A phenylalanine on a β-strand, with a methionine nearby and an arginine across the sheet, marks this site on the alpha subunit of phenylalanyl-tRNA synthetase from Flavobacteriaceae.

Target sequence: MKEDIKIPVVEGVYLAAVNAYNEDYRVYDWYAYLINENNYPLETVLVVSKGYDKKDKTSVMRHSLKVLAAKSFAKVELLQPDLLKLNNEFSVSFFAEGKMLHKNFIFKKNTVSNSTAKELPLMQEKGILAD

Starting binder, a 94-residue minibinder: DEEKEEEFKEMLLLLKDMAEDYFELLAEEYDEDSEKLEKIADLFEDFLNNGGSPENVDSFLDKIAKLLEDLDDEVKEDVALFFKQLFEVFKSFQ

Predicted structure:
């Protein structure tokens, strides 16, 4: 009979790697996008990421959004090719619906590529959803 | 009561991690306010470590009032909203 408040489960929030054309440098780059498929906004969104494997760890990178609107998405980080050779863990925290919520995402090393890209929620571009 | 107390303690750990990253990000973005932001973050960490309870919120707000007043307006708005959202979460555990 444990029907009381449990650790809130994050639903409708995804992180995706998208290969998009960078018009300033005329190249394709991989970017991490945070996707909010919910009918409510995410507020004070904090994205903290680091890359790692057995030998290497990157420094921690932080990015924030004041609001990610309902049914929207936003670019949060450039995923340089050297990073994609590592595991990339993203810790995403935010307030929504009077709750503080948190979810970890991971892009496993060497798994982000155009050949495995699939349709993404809300976006026209294809990409790879983080685990 | 023990179940609710455990959920509260877990929430405090998440808040501590989130606040640490949030204030680090703000201090990096707003270099001129970084020393004040570090002091606010230290006081909030102390608040969380010493019980982080609803009855101690007024004492915490009193301690940071001048630091908040002295922040640049844009930073002040961000920090005030952050604490407002945090304390709404605290109310859910009363």
């Amino acid at each position: 009979m444990k029907e009381d408040i449990k650790i809130p489960v994050v639903e409708g929030v995804y992180l995706a790697a998208v290969n998009a054309y960078n018009e300033d440098y005329r190249v394709y780059d991989w970017y991490a996008y945070l996707i909010n498929e919910n009918n409510y906004p995410l507020e004070t969104v904090l994205v903290v990421s680091k890359g790692y494997d057995k030998k290497d760890k990157t420094s921690v990178m932080r990015h924030s959004l004041k609001v990610l609107a309902a049914k929207s998405f936003a670019k949060v980080e450039l995923l340089q090719p050297d990073l994609l050779k590592l595991n990339n863990e993203f810790s995403v925290s935010f307030f929504a619906e009077g709750k503080m919520l948190h979810k970890n995402f991971i892009f496993k090393k060497n798994t982000v590529s155009n050949s495995t890209a699939k349709e993404l929620p809300l976006m026209q571009e294809k990409g790879i959803l983080a685990d | 009561d023990e179940e609710k107390e455990e959920e509260f303690k877990e929430m405090l750990l998440l808040l501590k991690d989130m606040a640490e990253d949030y204030f680090e990000l703000l201090a990096e973005e707003y270099d001129e306010d970084s020393e004040k932001l570090e002091k606010i973050a230290d006081l909030f960490e102390d608040f969380l470590n010493n019980g982080g309870s609803p009855e101690n919120v007024d004492s915490f707000l009193d301690k940071i009032a001048k630091l908040l007043e002295d922040l640049d307006d844009e930073v002040k708005e961000d920090v005030a909203l952050f604490f407002k959202q945090l304390f709404e979460v605290f109310k859910s555990f009363q």

All structures here are computed, and each outcome is inferred from how a model rates the predicted interface, with nothing measured. The binder meets the target through helices 1 and 4. Every replacement is made in the current lead, the best binder so far.

## Trial 1: positions 7, 78 and 82

Combining p.Glu7Asp, p.Asp78Tyr and p.Phe82Leu yields a binder predicted to grip far less firmly than the starting design. In helix 1, Glu7 originally grazes target Ile5 and Lys6; in helix 4, Asp78 forms a salt bridge with target Lys66 and Phe82 rests against target Phe95. Losing the charge or the ring could matter, but the variant has no reliable pose to examine.

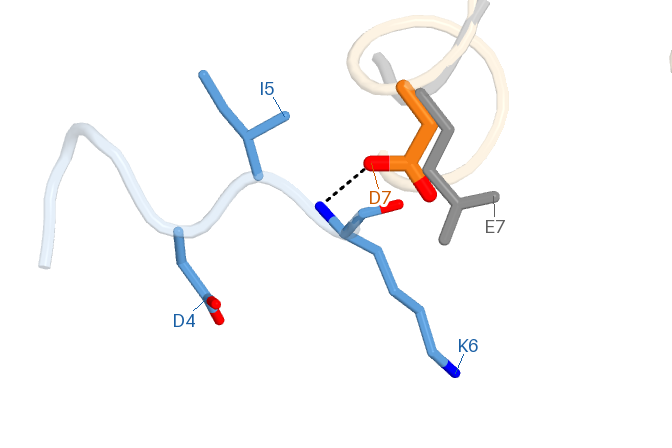
The p.Glu7Asp site beside target Asp4, Ile5 and Lys6, with the old side chain gray, the new one orange and target residues blue. Each close-up shows one of several predicted models, with close polar atoms joined by dashes; the discussion ignores those that don't recur across predictions.

## Trial 2: position 18

If p.Met18Phe is tested, it should come out ahead of the current lead. Met18, in helix 1, lies against target Ser93, Phe95 and Met100. Phenylalanine keeps these neighbours and adds target Thr44 and Leu46, suggesting that a broad ring covers this largely nonpolar patch better. The replacement is carried forward.

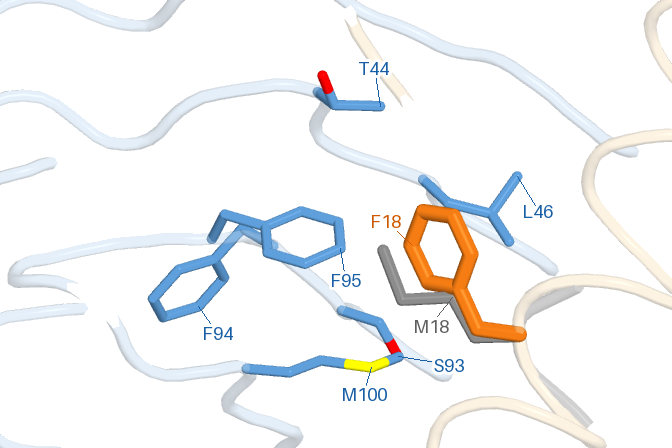
The p.Met18Phe site among target Thr44, Leu46, Ser93, Phe95 and Met100.

## Trial 3: positions 6, 21 and 25

According to the structural model, p.Glu6Tyr, p.Asp21Tyr and p.Leu25Ala together sharply decrease binding. In the lead's helix 1, Glu6 brushes target Lys6, Asp21 meets target Val48 and pairs with Arg62, and Leu25 covers target Arg62, His63 and Ser64. A charge pair and nonpolar bulk go at once, and the model cannot place the variant with confidence.

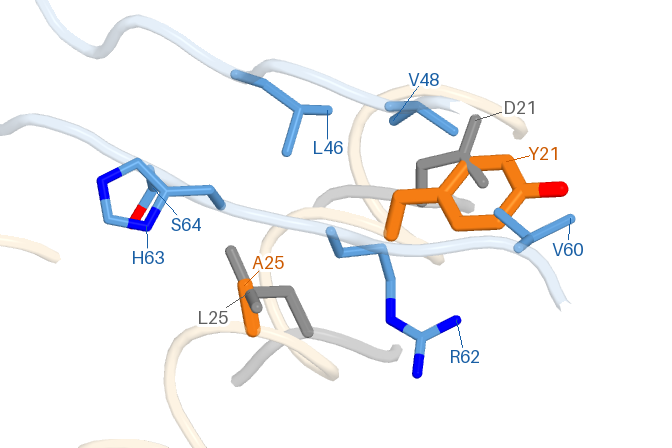
The p.Asp21Tyr and p.Leu25Ala sites near target Val48, Arg62, His63 and Ser64.

## Trial 4: position 22

The predicted effect of p.Tyr22Lys on binding is detrimental. Tyr22 in helix 1 leans on target Thr44, whereas lysine only skims Thr44 and Leu46. Binder Phe18 also loses target Thr44, and binder Asp78 its bridge to target Lys66. A flexible, charged chain probably supports this region less well than the ring.

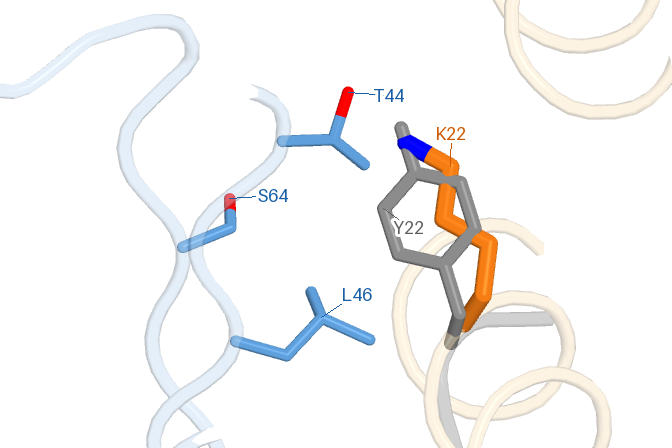
The p.Tyr22Lys site beside target Thr44, Leu46 and Ser64.

## Trial 5: position 89

The replacement p.Val89Asn yields a binder expected to grip about as firmly as the current lead. Val89 in helix 4 touches target Phe95 and Lys99. Asparagine gives up Phe95 but reaches target Met100 and hydrogen-bonds to its backbone, perhaps an even trade. The lead keeps valine.

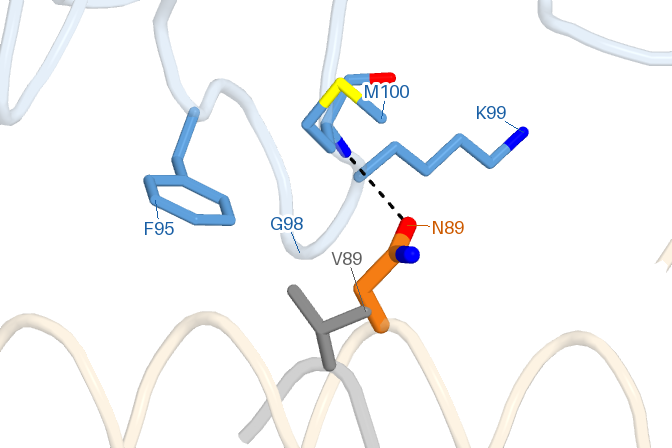
The p.Val89Asn site near target Phe95, Lys99 and Met100.

## Trial 6: position 21

If p.Asp21Tyr is tested alone, it should fall far behind the current lead, and no dependable pose emerges. Tyrosine cannot reproduce the salt bridge to target Arg62, and its ring may crowd target Val48. This replacement would suffice to explain trial 3, although its companions there are not thereby shown to be harmless.

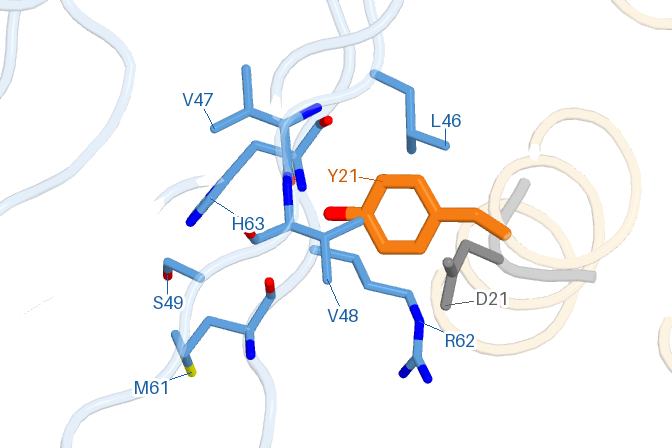
The p.Asp21Tyr variant laid onto the earlier design's pose, near target Leu46, Val48 and Arg62.

## Trial 7: positions 22, 82 and 86

According to the structural model, p.Tyr22Phe, p.Phe82Asp and p.Leu86Ala jointly decrease binding. Phe22 leaves target Thr44 and only grazes Leu46. Asp82 trades target Phe95 for a backbone hydrogen bond with Thr44 and a salt bridge with Lys66. Ala86, also in helix 4, sits against target Phe95, which leucine only brushed, while binder Gln85 loses its hydrogen bond to target Thr44. The new polar contacts apparently do not repay the losses.

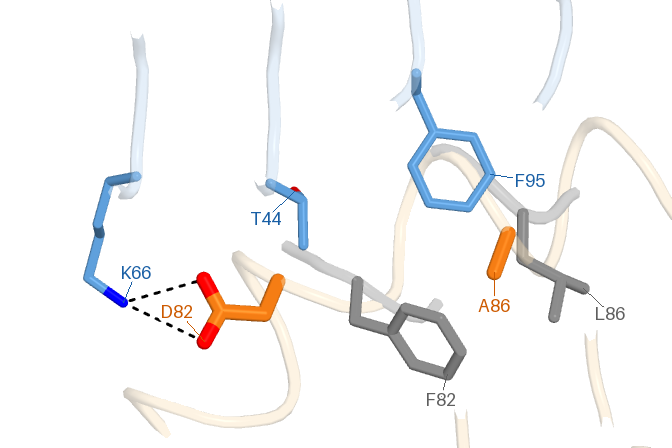
The p.Phe82Asp and p.Leu86Ala sites with target Thr44, Lys66 and Phe95.

## Trial 8: positions 18 and 21

The computed effect of p.Phe18Asn with p.Asp21Lys is strongly detrimental, and the binder's placement becomes uncertain. Asparagine would put a small polar group on the patch around target Phe95 and Met100, and lysine would face target Arg62 with a like charge. Either could be responsible.

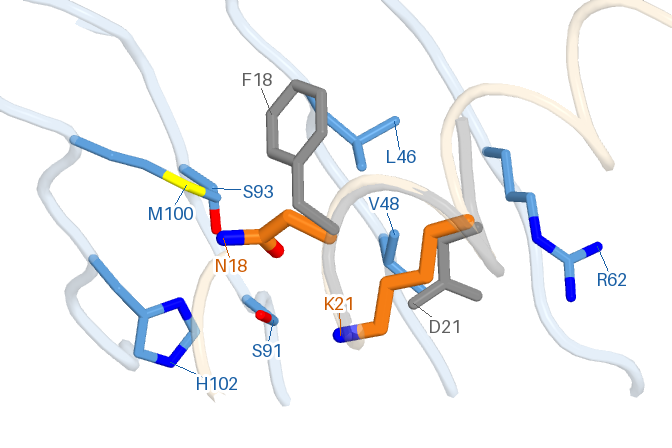
The p.Phe18Asn and p.Asp21Lys variant laid onto the earlier design's pose, near target Leu46, Arg62 and Met100.

## Trial 9: position 6

With p.Glu6Asp, the binder is predicted to hold about as firmly as the current lead. The shorter acid exchanges a glancing contact with target Lys6 for contact with Ile5, and binder Glu10 loses target Lys6. These loop contacts seem to count for little, and Glu6 stays.

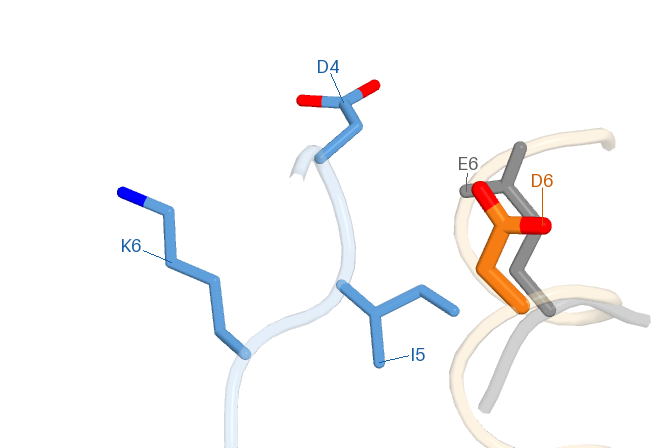
The p.Glu6Asp site beside target Asp4, Ile5 and Lys6.

## Trial 10: positions 25 and 78

If p.Leu25Ile and p.Asp78Ala are tested together, they should finish behind the current lead. Isoleucine retains leucine's contacts with target Arg62, His63 and Ser64, while Ala78 has no lasting target contact. The lost bridge to target Lys66 is the likelier cause, though isoleucine's different shape may contribute.

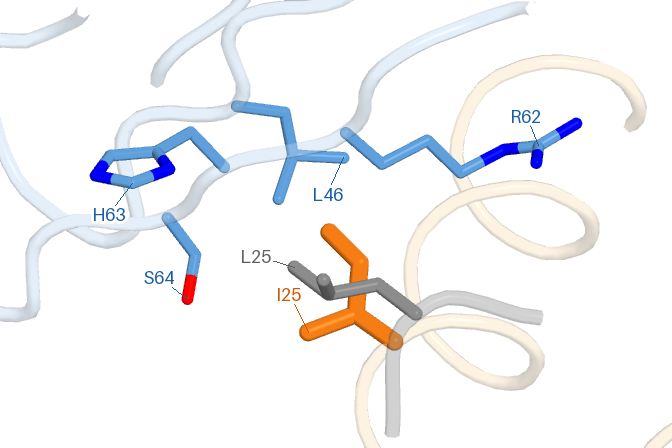
The p.Leu25Ile site with target Leu46, Arg62, His63 and Ser64.

## Trial 11: positions 15 and 86

According to the structural model, p.Leu15Tyr with p.Leu86His greatly decreases binding. Leu15 in helix 1 touches target Phe95 and Met100; tyrosine keeps only Met100. His86, like leucine, just grazes target Phe95, and binder Phe82 loses that residue. The larger, more polar rings may disturb the fit around it.

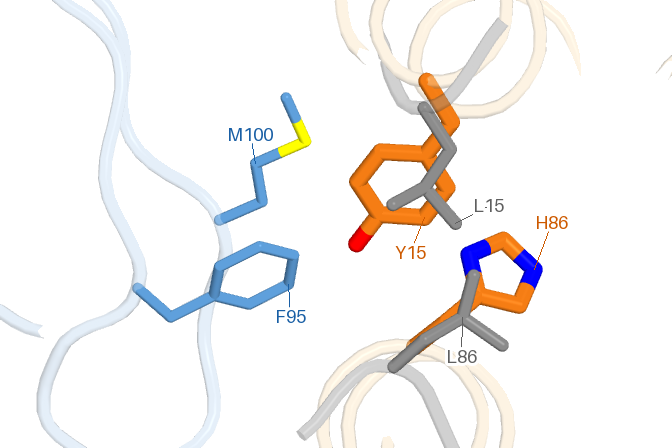
The p.Leu15Tyr and p.Leu86His sites near target Phe95 and Met100.

## Trial 12: positions 24 and 89

The predicted effect of p.Glu24Lys with p.Val89Leu is roughly neutral. Lys24 in helix 1 still lies against target Arg62, despite their like charges. Leu89 replaces valine's closer contacts with light ones along target Phe95, Gly98, Lys99 and Met100. Both positions appear tolerant, but neither replacement is kept.

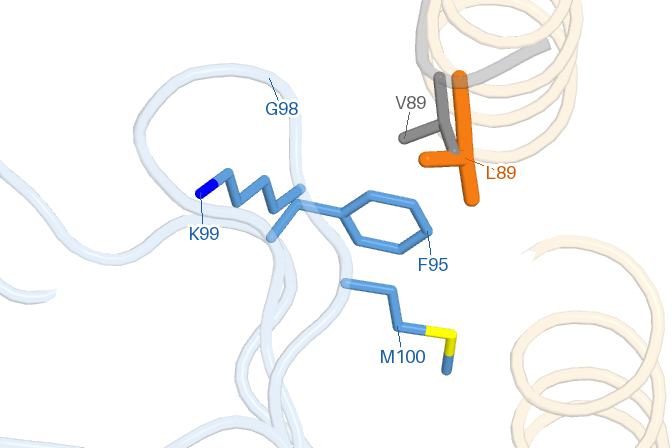
The p.Val89Leu site with target Phe95, Gly98, Lys99 and Met100.

## Trial 13: positions 3 and 14

Pairing p.Glu3Ile with p.Leu14Lys yields a binder expected to grip less firmly than the current lead. Position 3 makes no steady target contact in either form. Leu14 in helix 1 spans target Met100 and His102, while lysine retains only Met100. Reduced nonpolar coverage is a plausible explanation.

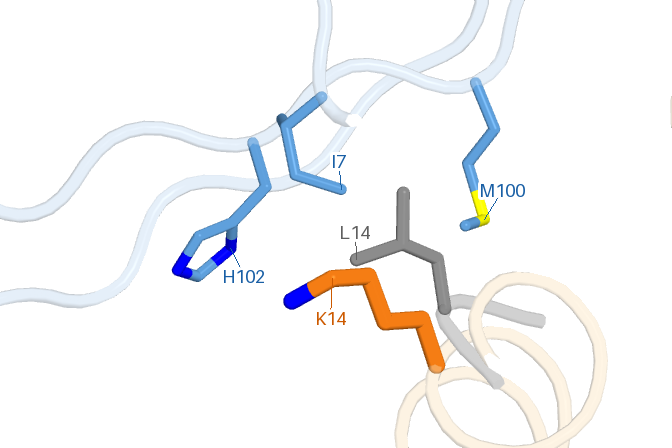
The p.Leu14Lys site near target Ile7, Met100 and His102.

## Trial 14: positions 21 and 93

If p.Asp21Glu and p.Phe93Ile are tested together, they should come out ahead of the current lead. Glu21 preserves the contact with target Val48 and the bridge to Arg62, and binder position 93 in helix 4 stays off the target. Binder Phe18 exchanges target Thr44 for Phe94, and binder Val89 gains target Met100. The longer acid or altered internal packing may reseat the helices. Both replacements are carried forward.

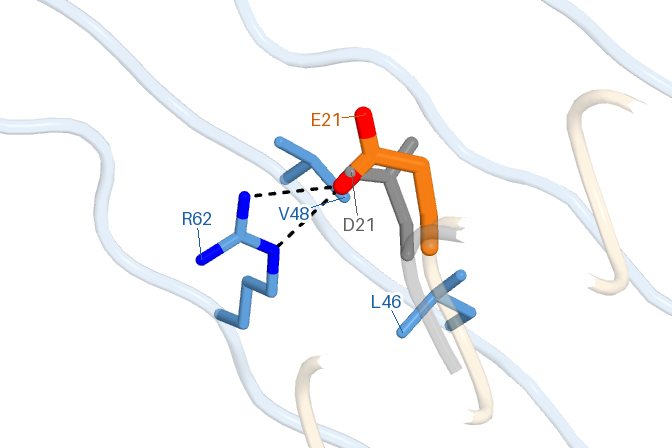
The p.Asp21Glu site with target Leu46, Val48 and Arg62.

## Trial 15: position 18

According to the structural model, the reversion p.Phe18Met decreases binding. Methionine keeps target Ser93, Phe94, Phe95 and Met100 but no longer reaches Leu46. This mirrors trial 2 and supports the inference that the ring helps by spanning the patch.

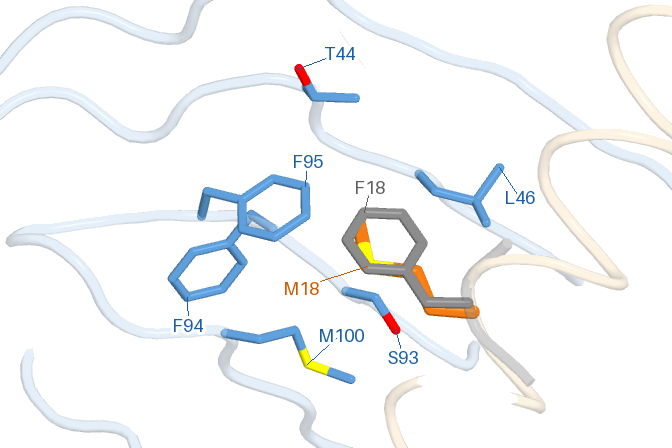
The p.Phe18Met site among target Leu46, Ser93, Phe94, Phe95 and Met100.

## Trial 16: positions 4, 15 and 94

The computed effect of p.Lys4Asn, p.Leu15Ala and p.Gln94Ile together is favorable. Binder positions 4 and 94 have no persistent target contact before or after. Ala15 still touches target Met100, and binder Met11 now joins it. The smaller side chain may let helix 1 settle closer, but its contribution is not isolated. All three are carried forward.

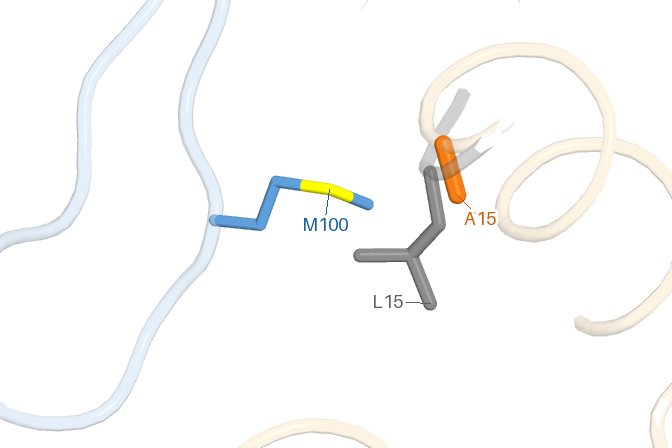
The p.Leu15Ala site beside target Met100.

## Trial 17: positions 3, 21 and 25

Combining p.Glu3Arg, p.Glu21Val and p.Leu25Glu yields a binder predicted to grip far less firmly than the current lead. Position 3 stays off the target. Val21 touches target Leu46, Val48 and Arg62 but cannot form the salt bridge, and Glu25 loses leucine's contacts with target Leu46 and His63. Binder Glu24 now pairs with target Arg62, apparently without compensating.

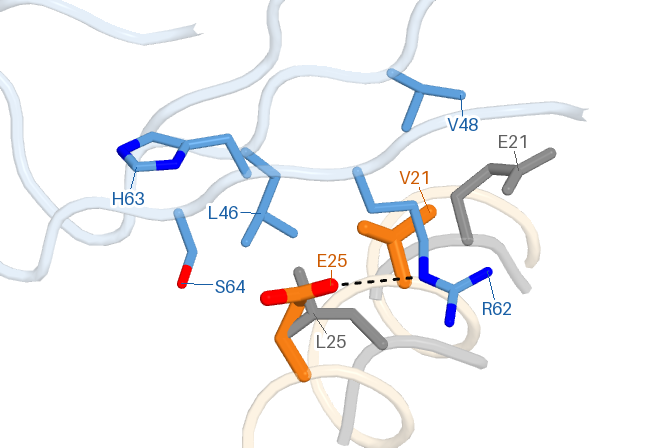
The p.Leu25Glu and p.Glu21Val sites near target Leu46, Val48, Arg62, His63 and Ser64.

## The resulting design

The best design is that of trial 16, carrying p.Lys4Asn, p.Leu15Ala, p.Met18Phe, p.Asp21Glu, p.Phe93Ile and p.Gln94Ile. It has a confidently modelled interface and is predicted to bind far better than the start.

Final sequence: DEENEEEFKEMLLLAKDFAEEYFELLAEEYDEDSEKLEKIADLFEDFLNNGGSPENVDSFLDKIAKLLEDLDDEVKEDVALFFKQLFEVFKSII

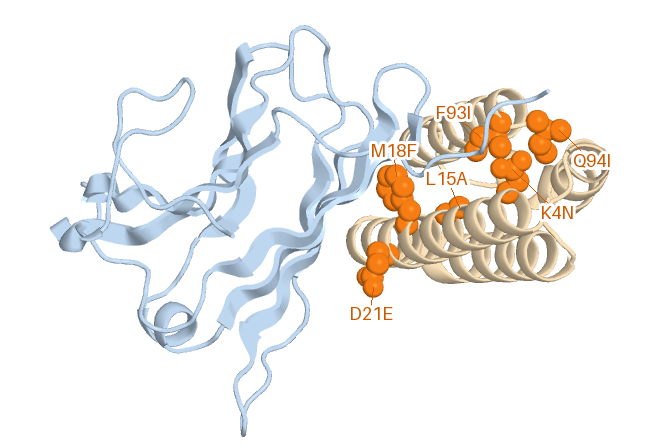
The whole final complex, with the target pale blue, the binder pale orange and side chains that differ from the start as orange spheres.

## What the target wants

The predictions favor an aromatic ring at binder position 18, spanning target Leu46, Phe95 and Met100, and an acid at 21, paired with target Arg62. Tyrosine at 22, beside target Thr44 and Leu46, is preferred to lysine.

Evidence from combined replacements is less direct. It favors leucine at binder positions 14 and 25, Asp78 opposite target Lys66, and Phe82 with a nonpolar residue at 86 around target Phe95, while alanine suffices at 15. Binder Gln85 hydrogen-bonds to target Glu43 and Thr44 but is never varied. Positions 6, 24 and 89 tolerate the replacements tried.

Above all, the predictions argue against giving up the acid at 21. They also discourage shrinking the ring at 18, putting charges at 14, 22, 25 or 82, and introducing polar rings at 15 and 86 together.